Reading a binder for AlgA, one mutation at a time

The target is alginate biosynthesis protein AlgA, from bacteria; the sequence shown may be one domain of it.

Target sequence: MKKSAFPRSKFVLDMRQILQVMKMGKMTQCPWGSFEVLSETAGHKVKRIIVEPGGGLSLQLHHFRSEHWFVVAGTGDVTVGDKIISLSAGGSVDIPAKVKHRVLNHADGHLVIIEVQTGARCDDGDIERFEDLYGRI

Starting binder, a 66-residue minibinder: MNIAQAERMIRMNQRELALLRRQLAEAIREGSSPERIRFIREDIDFIIEVIEFFEQELRELRRAAQ

A model of the two together, with the target as the first chain:
Amino acid sequence: MKKSAFPRSKFVLDMRQILQVMKMGKMTQCPWGSFEVLSETAGHKVKRIIVEPGGGLSLQLHHFRSEHWFVVAGTGDVTVGDKIISLSAGGSVDIPAKVKHRVLNHADGHLVIIEVQTGARCDDGDIERFEDLYGRI
Amino acid sequence: MNIAQAERMIRMNQRELALLRRQLAEAIREGSSPERIRFIREDIDFIIEVIEFFEQELRELRRAAQ
Repeated sequence: MKKSAFPRSKFVLDMRQILQVMKMGKMTQCPWGSFEVLSETAGHKVKRIIVEPGGGLSLQLHHFRSEHWFVVAGTGDVTVGDKIISLSAGGSVDIPAKVKHRVLNHADGHLVIIEVQTGARCDDGDIERFEDLYGRI
Repeated sequence: MNIAQAERMIRMNQRELALLRRQLAEAIREGSSPERIRFIREDIDFIIEVIEFFEQELRELRRAAQ
């Protein structure tokens, strides 16, 4: 019985490539701005996050992943645990798993962050939110 | 992507899902290796994910057209 010689469906192989491309180019709209997935594998995910002027991410944590934020453009006030750090283009911060974090964009331009996720799970469902600037009343 | 394209993607993947499910049933009946059965199940799970992705795309496209 040939284990590794058994061909996988070309349709399924082609669809894996198509879905990866479709997911990678998809902009997701949020109340504070948008994001897109730039790269994803079992052990990591990379997002480009755009925060509109006056916007901010919810105060949140993740149980199974850590994040690294690198600011590409603009300025943001980043909360990591008990600290607030002002970051501008070229600045970065590490966010350990289970640590509350957010960013606020008080500037007039867009804030652009590259977020690198690593950990046992990098799915979007691993989130616990504590404060949301856009509250659903 | 437009509504017709999303609908076509869903139909193509539903056809593949049906084929894979028949292949799984045959593989089990014939006593195929655990590894082959696992690969077919993995492909089934992936095609379900593709269908769900395009179903969500279709909902968003229909909402935008209203």

Every structure and every binding effect here is computed, not measured, and any of them may be mistaken.

Round 1. Two mutations arrive together in the binder's helix 2: F39E swaps an aromatic ring for an acid, and E49P swaps an acid for a proline. Does the starting design gain or lose?

Prediction: F39E with E49P is expected to hurt. In the starting design, binder F39 rests against target R8, while binder E49 touches target L19 and forms a salt bridge with target K23. The double mutant has no reliably predicted placement on the target, so its new contacts can't be read. A likely reason is that proline fits poorly inside a helix and has no charge to offer K23, but the pair is not tested separately. The starting design stays the incumbent.

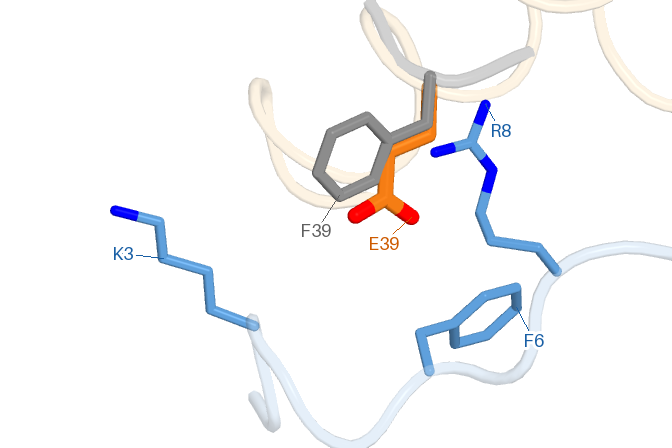
Close-up of F39E, old side chain gray, new one orange and target residues K3, F6 and R8 blue, with the variant laid onto the earlier design's pose. The close-ups each come from a single predicted structure, whose polar contacts are dashed; the text counts only contacts that most of the models share.

Round 2. What happens when two charged residues become greasy, through E16I in helix 1 and R36I in helix 2?

Prediction: E16I and R36I together are predicted to be harmful. Binder E16 hydrogen-bonds to target S9 and lies against target F11 and V12; binder R36 covers target F6. Once more the variant's pose is too uncertain to show what replaces these contacts. Isoleucine's side chain cannot hydrogen-bond, so losing the link to S9 probably matters, though R36I may share the blame. The incumbent is unchanged.

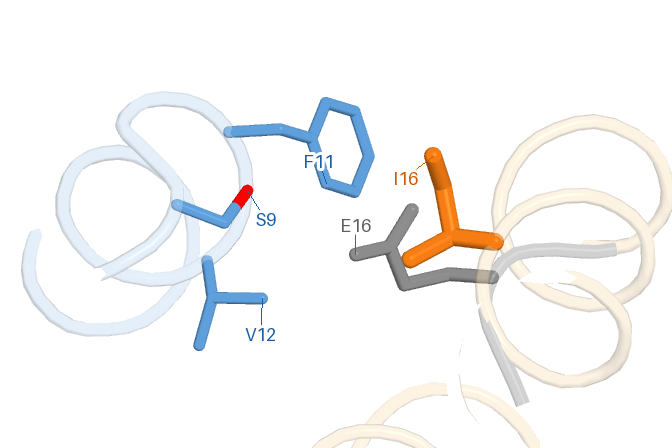
Close-up of E16I, with target residues S9, F11 and V12.

Round 3. Now a single mutation in the middle of helix 2, E42M, trades a negative charge for a flexible, greasy side chain. Is the charge missed?

Prediction: it is not; E42M is expected to help. Binder E42 makes only slight contact with target R16. M42 instead lies against target F64, R121, D123 and D126. Nearby, binder R38 now reaches target H63 and F64 and forms a salt bridge with target E128. One plausible reason is that an uncharged side chain sits more easily than an acid beside D123 and D126. E42M is carried forward, and the design holding it becomes the incumbent.

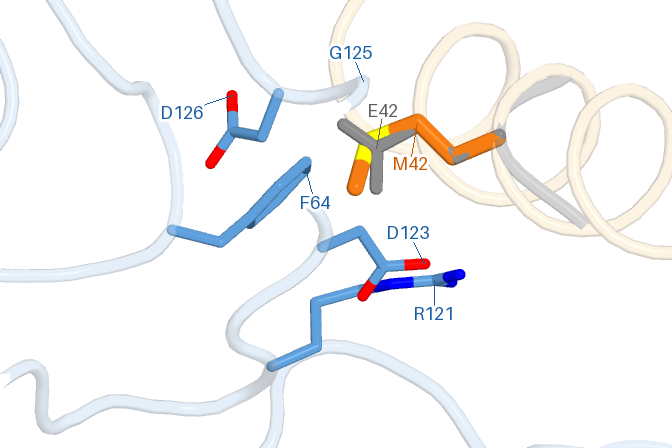
Close-up of E42M, with target residues F64, R121, D123, G125 and D126 and the old binder laid onto the new pose.

Round 4. Further along helix 2, F54S replaces a large aromatic ring with a small polar group. How much does the ring matter here?

Prediction: F54S is predicted to be harmless, with binding about level with the incumbent. Binder F54 touches target M22, and S54 keeps no lasting contact with the target. The inference is modest: in this incumbent, that lone contact seems to add little. F54 stays, since the swap brings no gain.

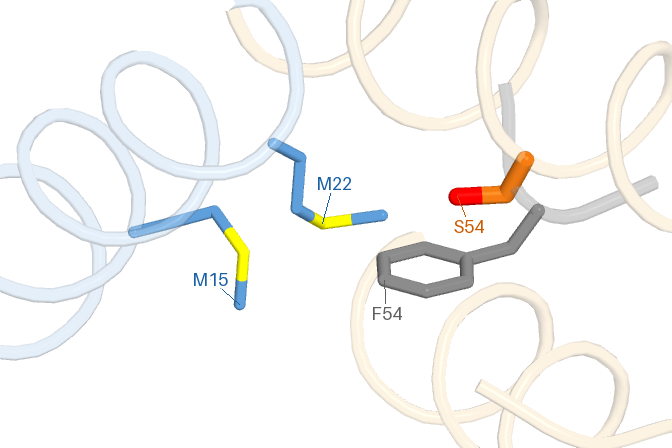
Close-up of F54S, with target residues M15 and M22.

Round 5. F39E returns, this time beside V50A, also in helix 2. Does the acid at position 39 fare differently in this company?

Prediction: F39E with V50A is expected to help. In the incumbent, binder F39 lies against target F6, R8, F64 and R121, and its backbone hydrogen-bonds to R121. E39 keeps F64 and R121 and adds a salt bridge to R121, a natural match of opposite charges. At position 50, valine touches target M15 and alanine touches target L19, while binder F54 now reaches both. Which mutation earns the gain is not isolated. Both are carried forward into the new incumbent.

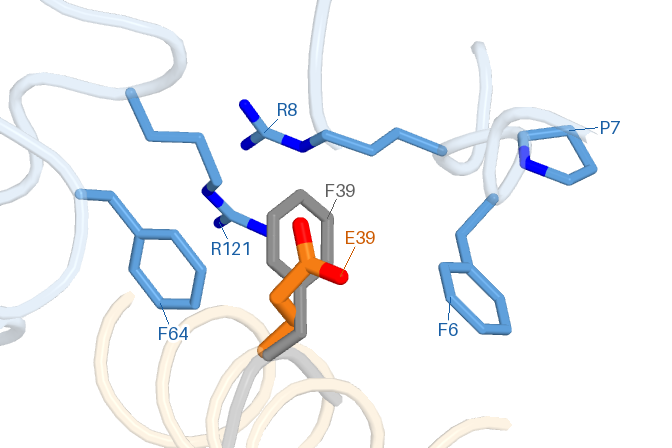
Close-up of F39E, with target residues F6, P7, R8, F64 and R121.

Round 6. Three mutations land on helix 2 at once: D43G, I47F and F54M. Can the helix absorb all three?

Prediction: the trio is expected to hurt badly. Binder D43 forms salt bridges with target R8 and R121 and touches V12, though it also sits near the like charge of target D123. Binder I47 lies against target F11 and V12, and binder F54 against M15, L19 and M22. The variant has no trustworthy pose. Glycine has no side chain to pair with the two arginines, which may be a large part of the loss, but the three are not separated. The incumbent stands.

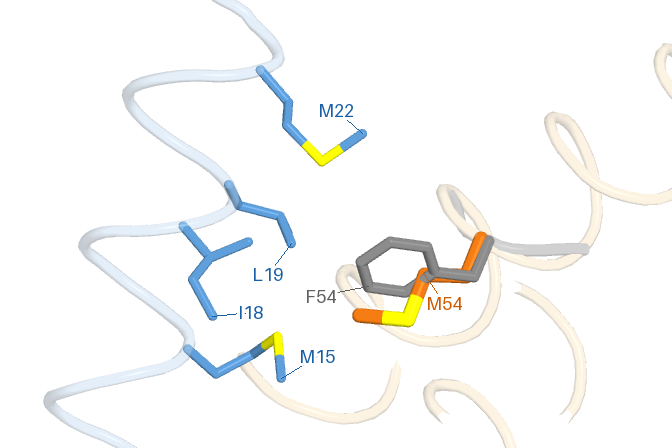
Close-up of F54M, with target residues M15, I18, L19 and M22 and the variant laid onto the earlier design's pose.

Round 7. At the start of helix 2, P34E and R36Y come as a pair. What might an acid and an aromatic ring do there?

Prediction: P34E with R36Y is predicted to be helpful. Position 34 has no lasting target contact before or after. Position 36 changes more: arginine touches target F6 alone, while tyrosine spans target A5, F6 and P7. Binder Q23, E39 and I40 also come to rest against F6. An aromatic ring probably suits this largely greasy stretch, although P34E's share remains unknown. Both mutations join the incumbent.

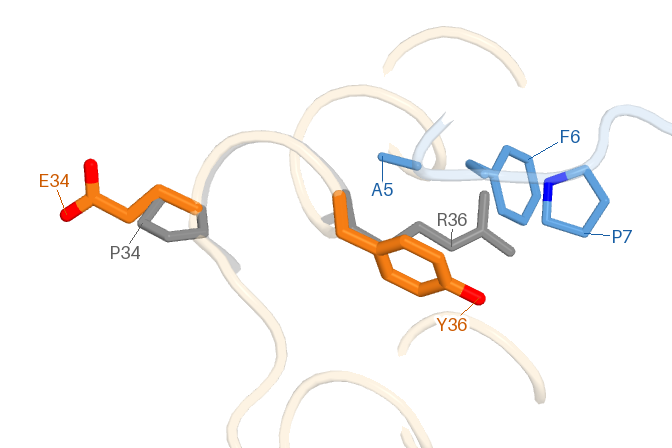
Close-up of R36Y and P34E, with target residues A5, F6 and P7.

Round 8. What if L20N makes helix 1 more polar while E35Y gives helix 2 another aromatic ring?

Prediction: L20N and E35Y together are expected to hurt. Binder L20 touches target F6, and N20 has no lasting contact. Binder E35 touches target F64 and forms a salt bridge with target K98; Y35 touches A5 instead. Elsewhere, binder E16 loses its hydrogen bond to S9 and its contact with V12, and Q23 leaves F6. New contacts from E39 to R8 and from F53 to K26 do not make up for this. Tyrosine carries no charge to pair with K98, a likely cost, but the two mutations cannot be told apart. The incumbent remains.

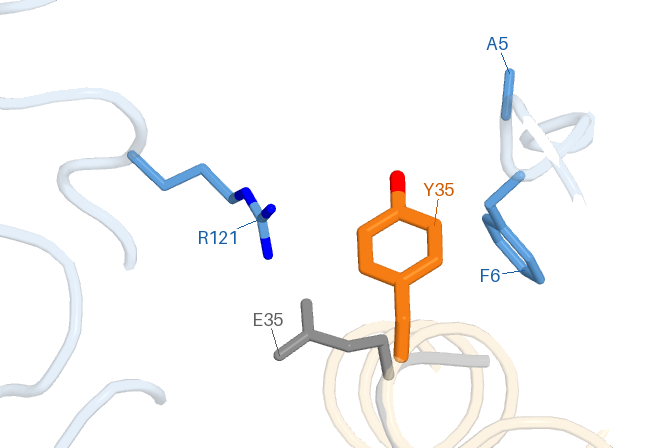
Close-up of E35Y, with target residues A5, F6 and R121 and the old binder laid onto the new pose.

Round 9. In helix 1, M12L exchanges one greasy side chain for another. Does the target notice?

Prediction: M12L is predicted to be harmless, neither better nor worse to any clear degree. Methionine and leucine both lie against target F11. They are similar in size and equally uncharged, which probably explains the tie. The incumbent keeps M12.

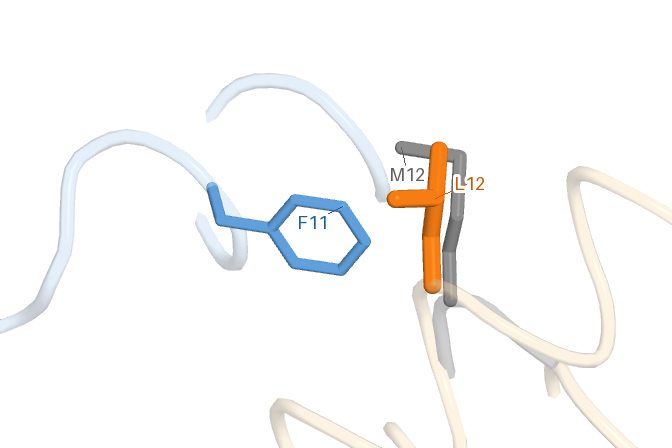
Close-up of M12L, with target residue F11.

Round 10. Two acids of helix 2 become greasy together, through E39L and D43F. Can bulk stand in for charge?

Prediction: E39L with D43F is expected to be severely harmful. Binder E39 touches target F6, F64 and R121 and forms a salt bridge with R121; binder D43 forms salt bridges with target R8 and R121 and touches V12. No dependable pose emerges for the variant. Both mutations remove negative charge facing target arginines, which is the likeliest reason, with the shares unresolved. The incumbent is kept.

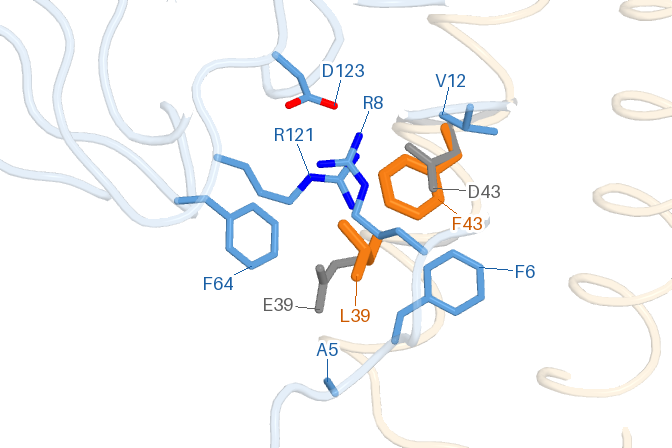
Close-up of E39L and D43F, with target residues A5, F6, R8, V12, F64, R121 and D123 and the variant laid onto the earlier design's pose.

Round 11. M12L comes back with R8E, also in helix 1, and I47A in helix 2. What does this trio do?

Prediction: R8E, M12L and I47A together are expected to help. The contacts do not say why. The binder's own position 8 has no lasting target contact as arginine or as glutamate. L12 lies against target F11, as M12 does. A47 even gives up the contacts that I47 makes with target F11 and V12. Since M12L alone changes little, the gain probably comes from R8E, I47A or the combination. All three are carried forward, and this design is the new incumbent.

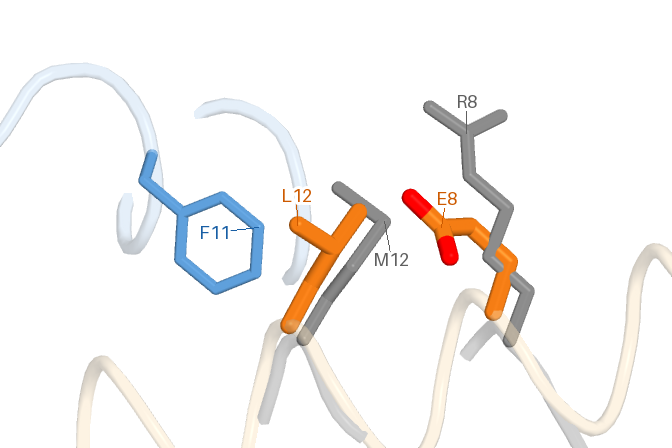
Close-up of M12L and R8E, with target residue F11.

Round 12. Near the end of helix 2, E57K reverses a charge. Does the sign matter at this edge?

Prediction: E57K is predicted to be harmful. Binder E57 only grazes target K26, yet K57 places a second positive charge close to it. Repulsion between like charges is the simple explanation. E57 stays in the incumbent.

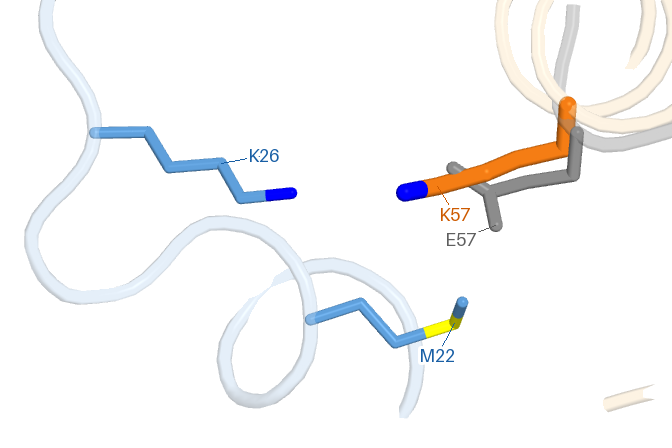
Close-up of E57K, with target residues M22 and K26.

Round 13. Helix 2 takes three mutations: E39I, E49D and F53E. One acid is lost, one shortened and one gained. Do they balance?

Prediction: the set is expected to hurt badly. Binder E39 touches target F6, F64 and R121, with both a backbone hydrogen bond and a salt bridge to R121. Binder E49 pairs with target K23, and binder F53 lies against target L19, M22 and K23. The variant's placement cannot be trusted. Isoleucine has no charge for R121, and glutamate is a poor substitute for a ring beside L19 and M22; either could contribute. The incumbent is untouched.

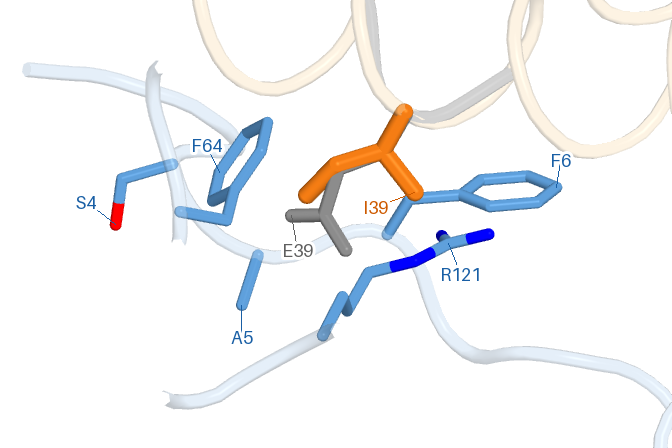
Close-up of E39I, with target residues S4, A5, F6, F64 and R121 and the variant laid onto the earlier design's pose.

Round 14. F46W, alone in helix 2, trades one aromatic side chain for a larger one. Is bigger better?

Prediction: F46W is expected to be strongly harmful. Binder F46 touches target M15, R16 and L19. W46 keeps R16 but exchanges M15 and L19 for R8 and V12. Around it, binder R38 loses F64, and E39 loses F64 and R121. E39 gains a salt bridge with R8, and D43 a contact with R8, without rescuing the design. Tryptophan is probably too large for this spot. F46 remains in the incumbent.

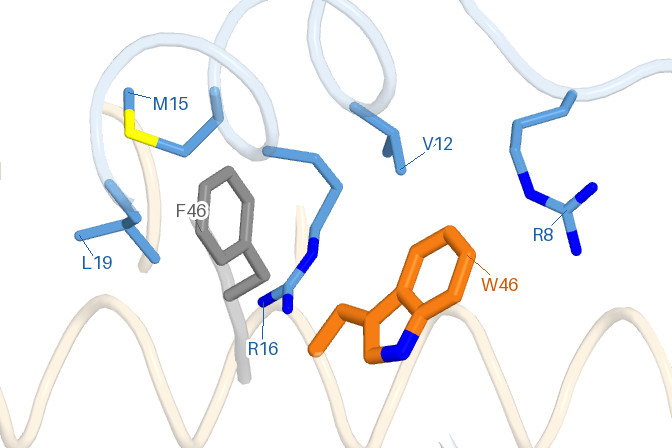
Close-up of F46W, with target residues R8, V12, M15, R16 and L19.

Round 15. F53E reappears with a different partner, E49K, both in helix 2. Does the change of partner matter?

Prediction: E49K with F53E is again expected to hurt badly. Binder E49 forms a salt bridge with target K23, and binder F53 covers L19, M22 and K23. The variant yields no pose worth reading. A lysine at 49 would meet K23 with like charge, and an acid at 53 would give up greasy contact, so both are plausible causes. The incumbent holds.

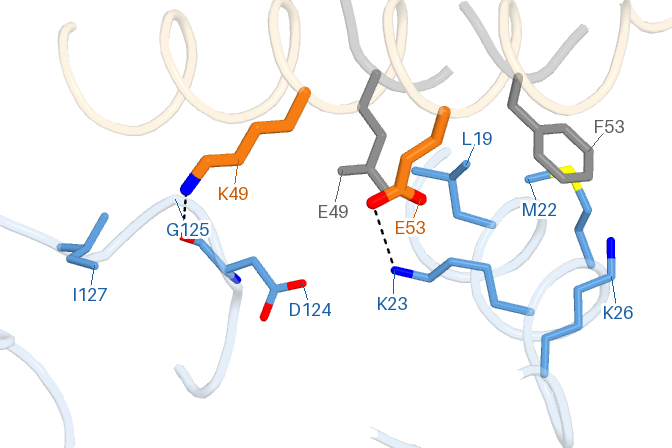
Close-up of F53E and E49K, with target residues L19, M22, K23, K26, D124, G125 and I127.

Round 16. Position 54 is tried once more, with F54W by itself. Can a larger ring improve on phenylalanine?

Prediction: F54W is expected to hurt. Binder F54 touches target M15, L19 and M22; W54 keeps all three and adds I18. The contacts therefore do not explain the loss, though tryptophan's extra size may strain the fit. The incumbent keeps F54.

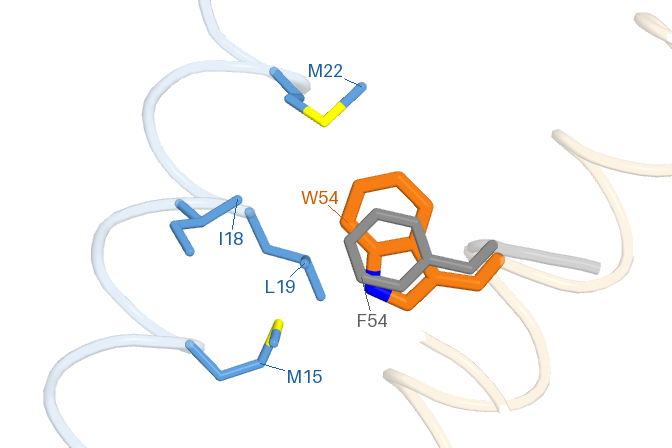
Close-up of F54W, with target residues M15, I18, L19 and M22.

That leaves the round 11 design as the overall best, predicted to bind far better than the start. It carries R8E, M12L, P34E, R36Y, F39E, E42M, I47A and V50A.

Final binder: MNIAQAEEMIRLNQRELALLRRQLAEAIREGSSEEYIREIRMDIDFAIEAIEFFEQELRELRRAAQ

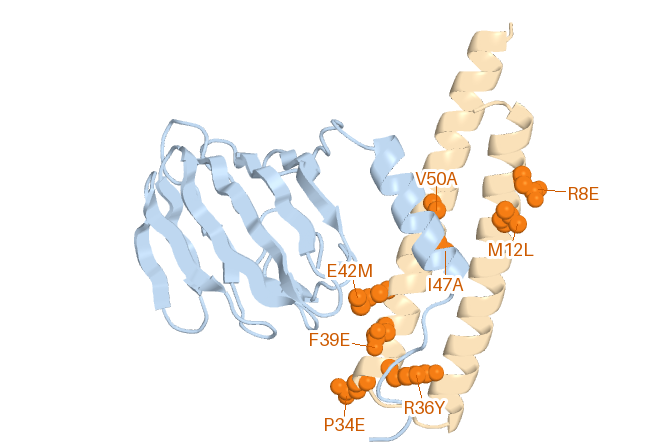
The whole final complex, target pale blue and binder pale orange, with the side chains that differ from the start as orange spheres.

What, then, does this target want from a binder? The predictions favor acids in helix 2 facing its basic residues: E39 for R121, D43 for R8 and R121, E49 for K23 and E35 for K98. Replacements there hurt, but always in company, so no single share is certain. Position 57 is clearer: lysine alone hurts near K26.

Along target M15, L19 and M22, they favor phenylalanine at 46, 53 and 54. Tryptophan alone hurts at 46, severely, and at 54. Glutamate at 53 appears only in badly harmful pairs or trios. Serine at 54 is harmless in an early incumbent, before F54 gains its fuller contacts, so that tolerance may not carry over.

Around target A5, F6 and P7, tyrosine at 36 looks suitable, with L20 giving greasy support, though neither is tested alone. Methionine at 42 has the firmest case: by itself it helps, beside F64, R121 and two acids. Binder R38, never mutated, complements H63, F64 and E128. In helix 1, E16 is worth keeping for S9, with some doubt, and position 12 accepts methionine or leucine against F11. Small alanines at 47 and 50 fit within helpful combinations.

What to avoid, then, is positive charge near K23 and K26, loss of the acids facing R8 and R121, and oversized rings where phenylalanine already fits.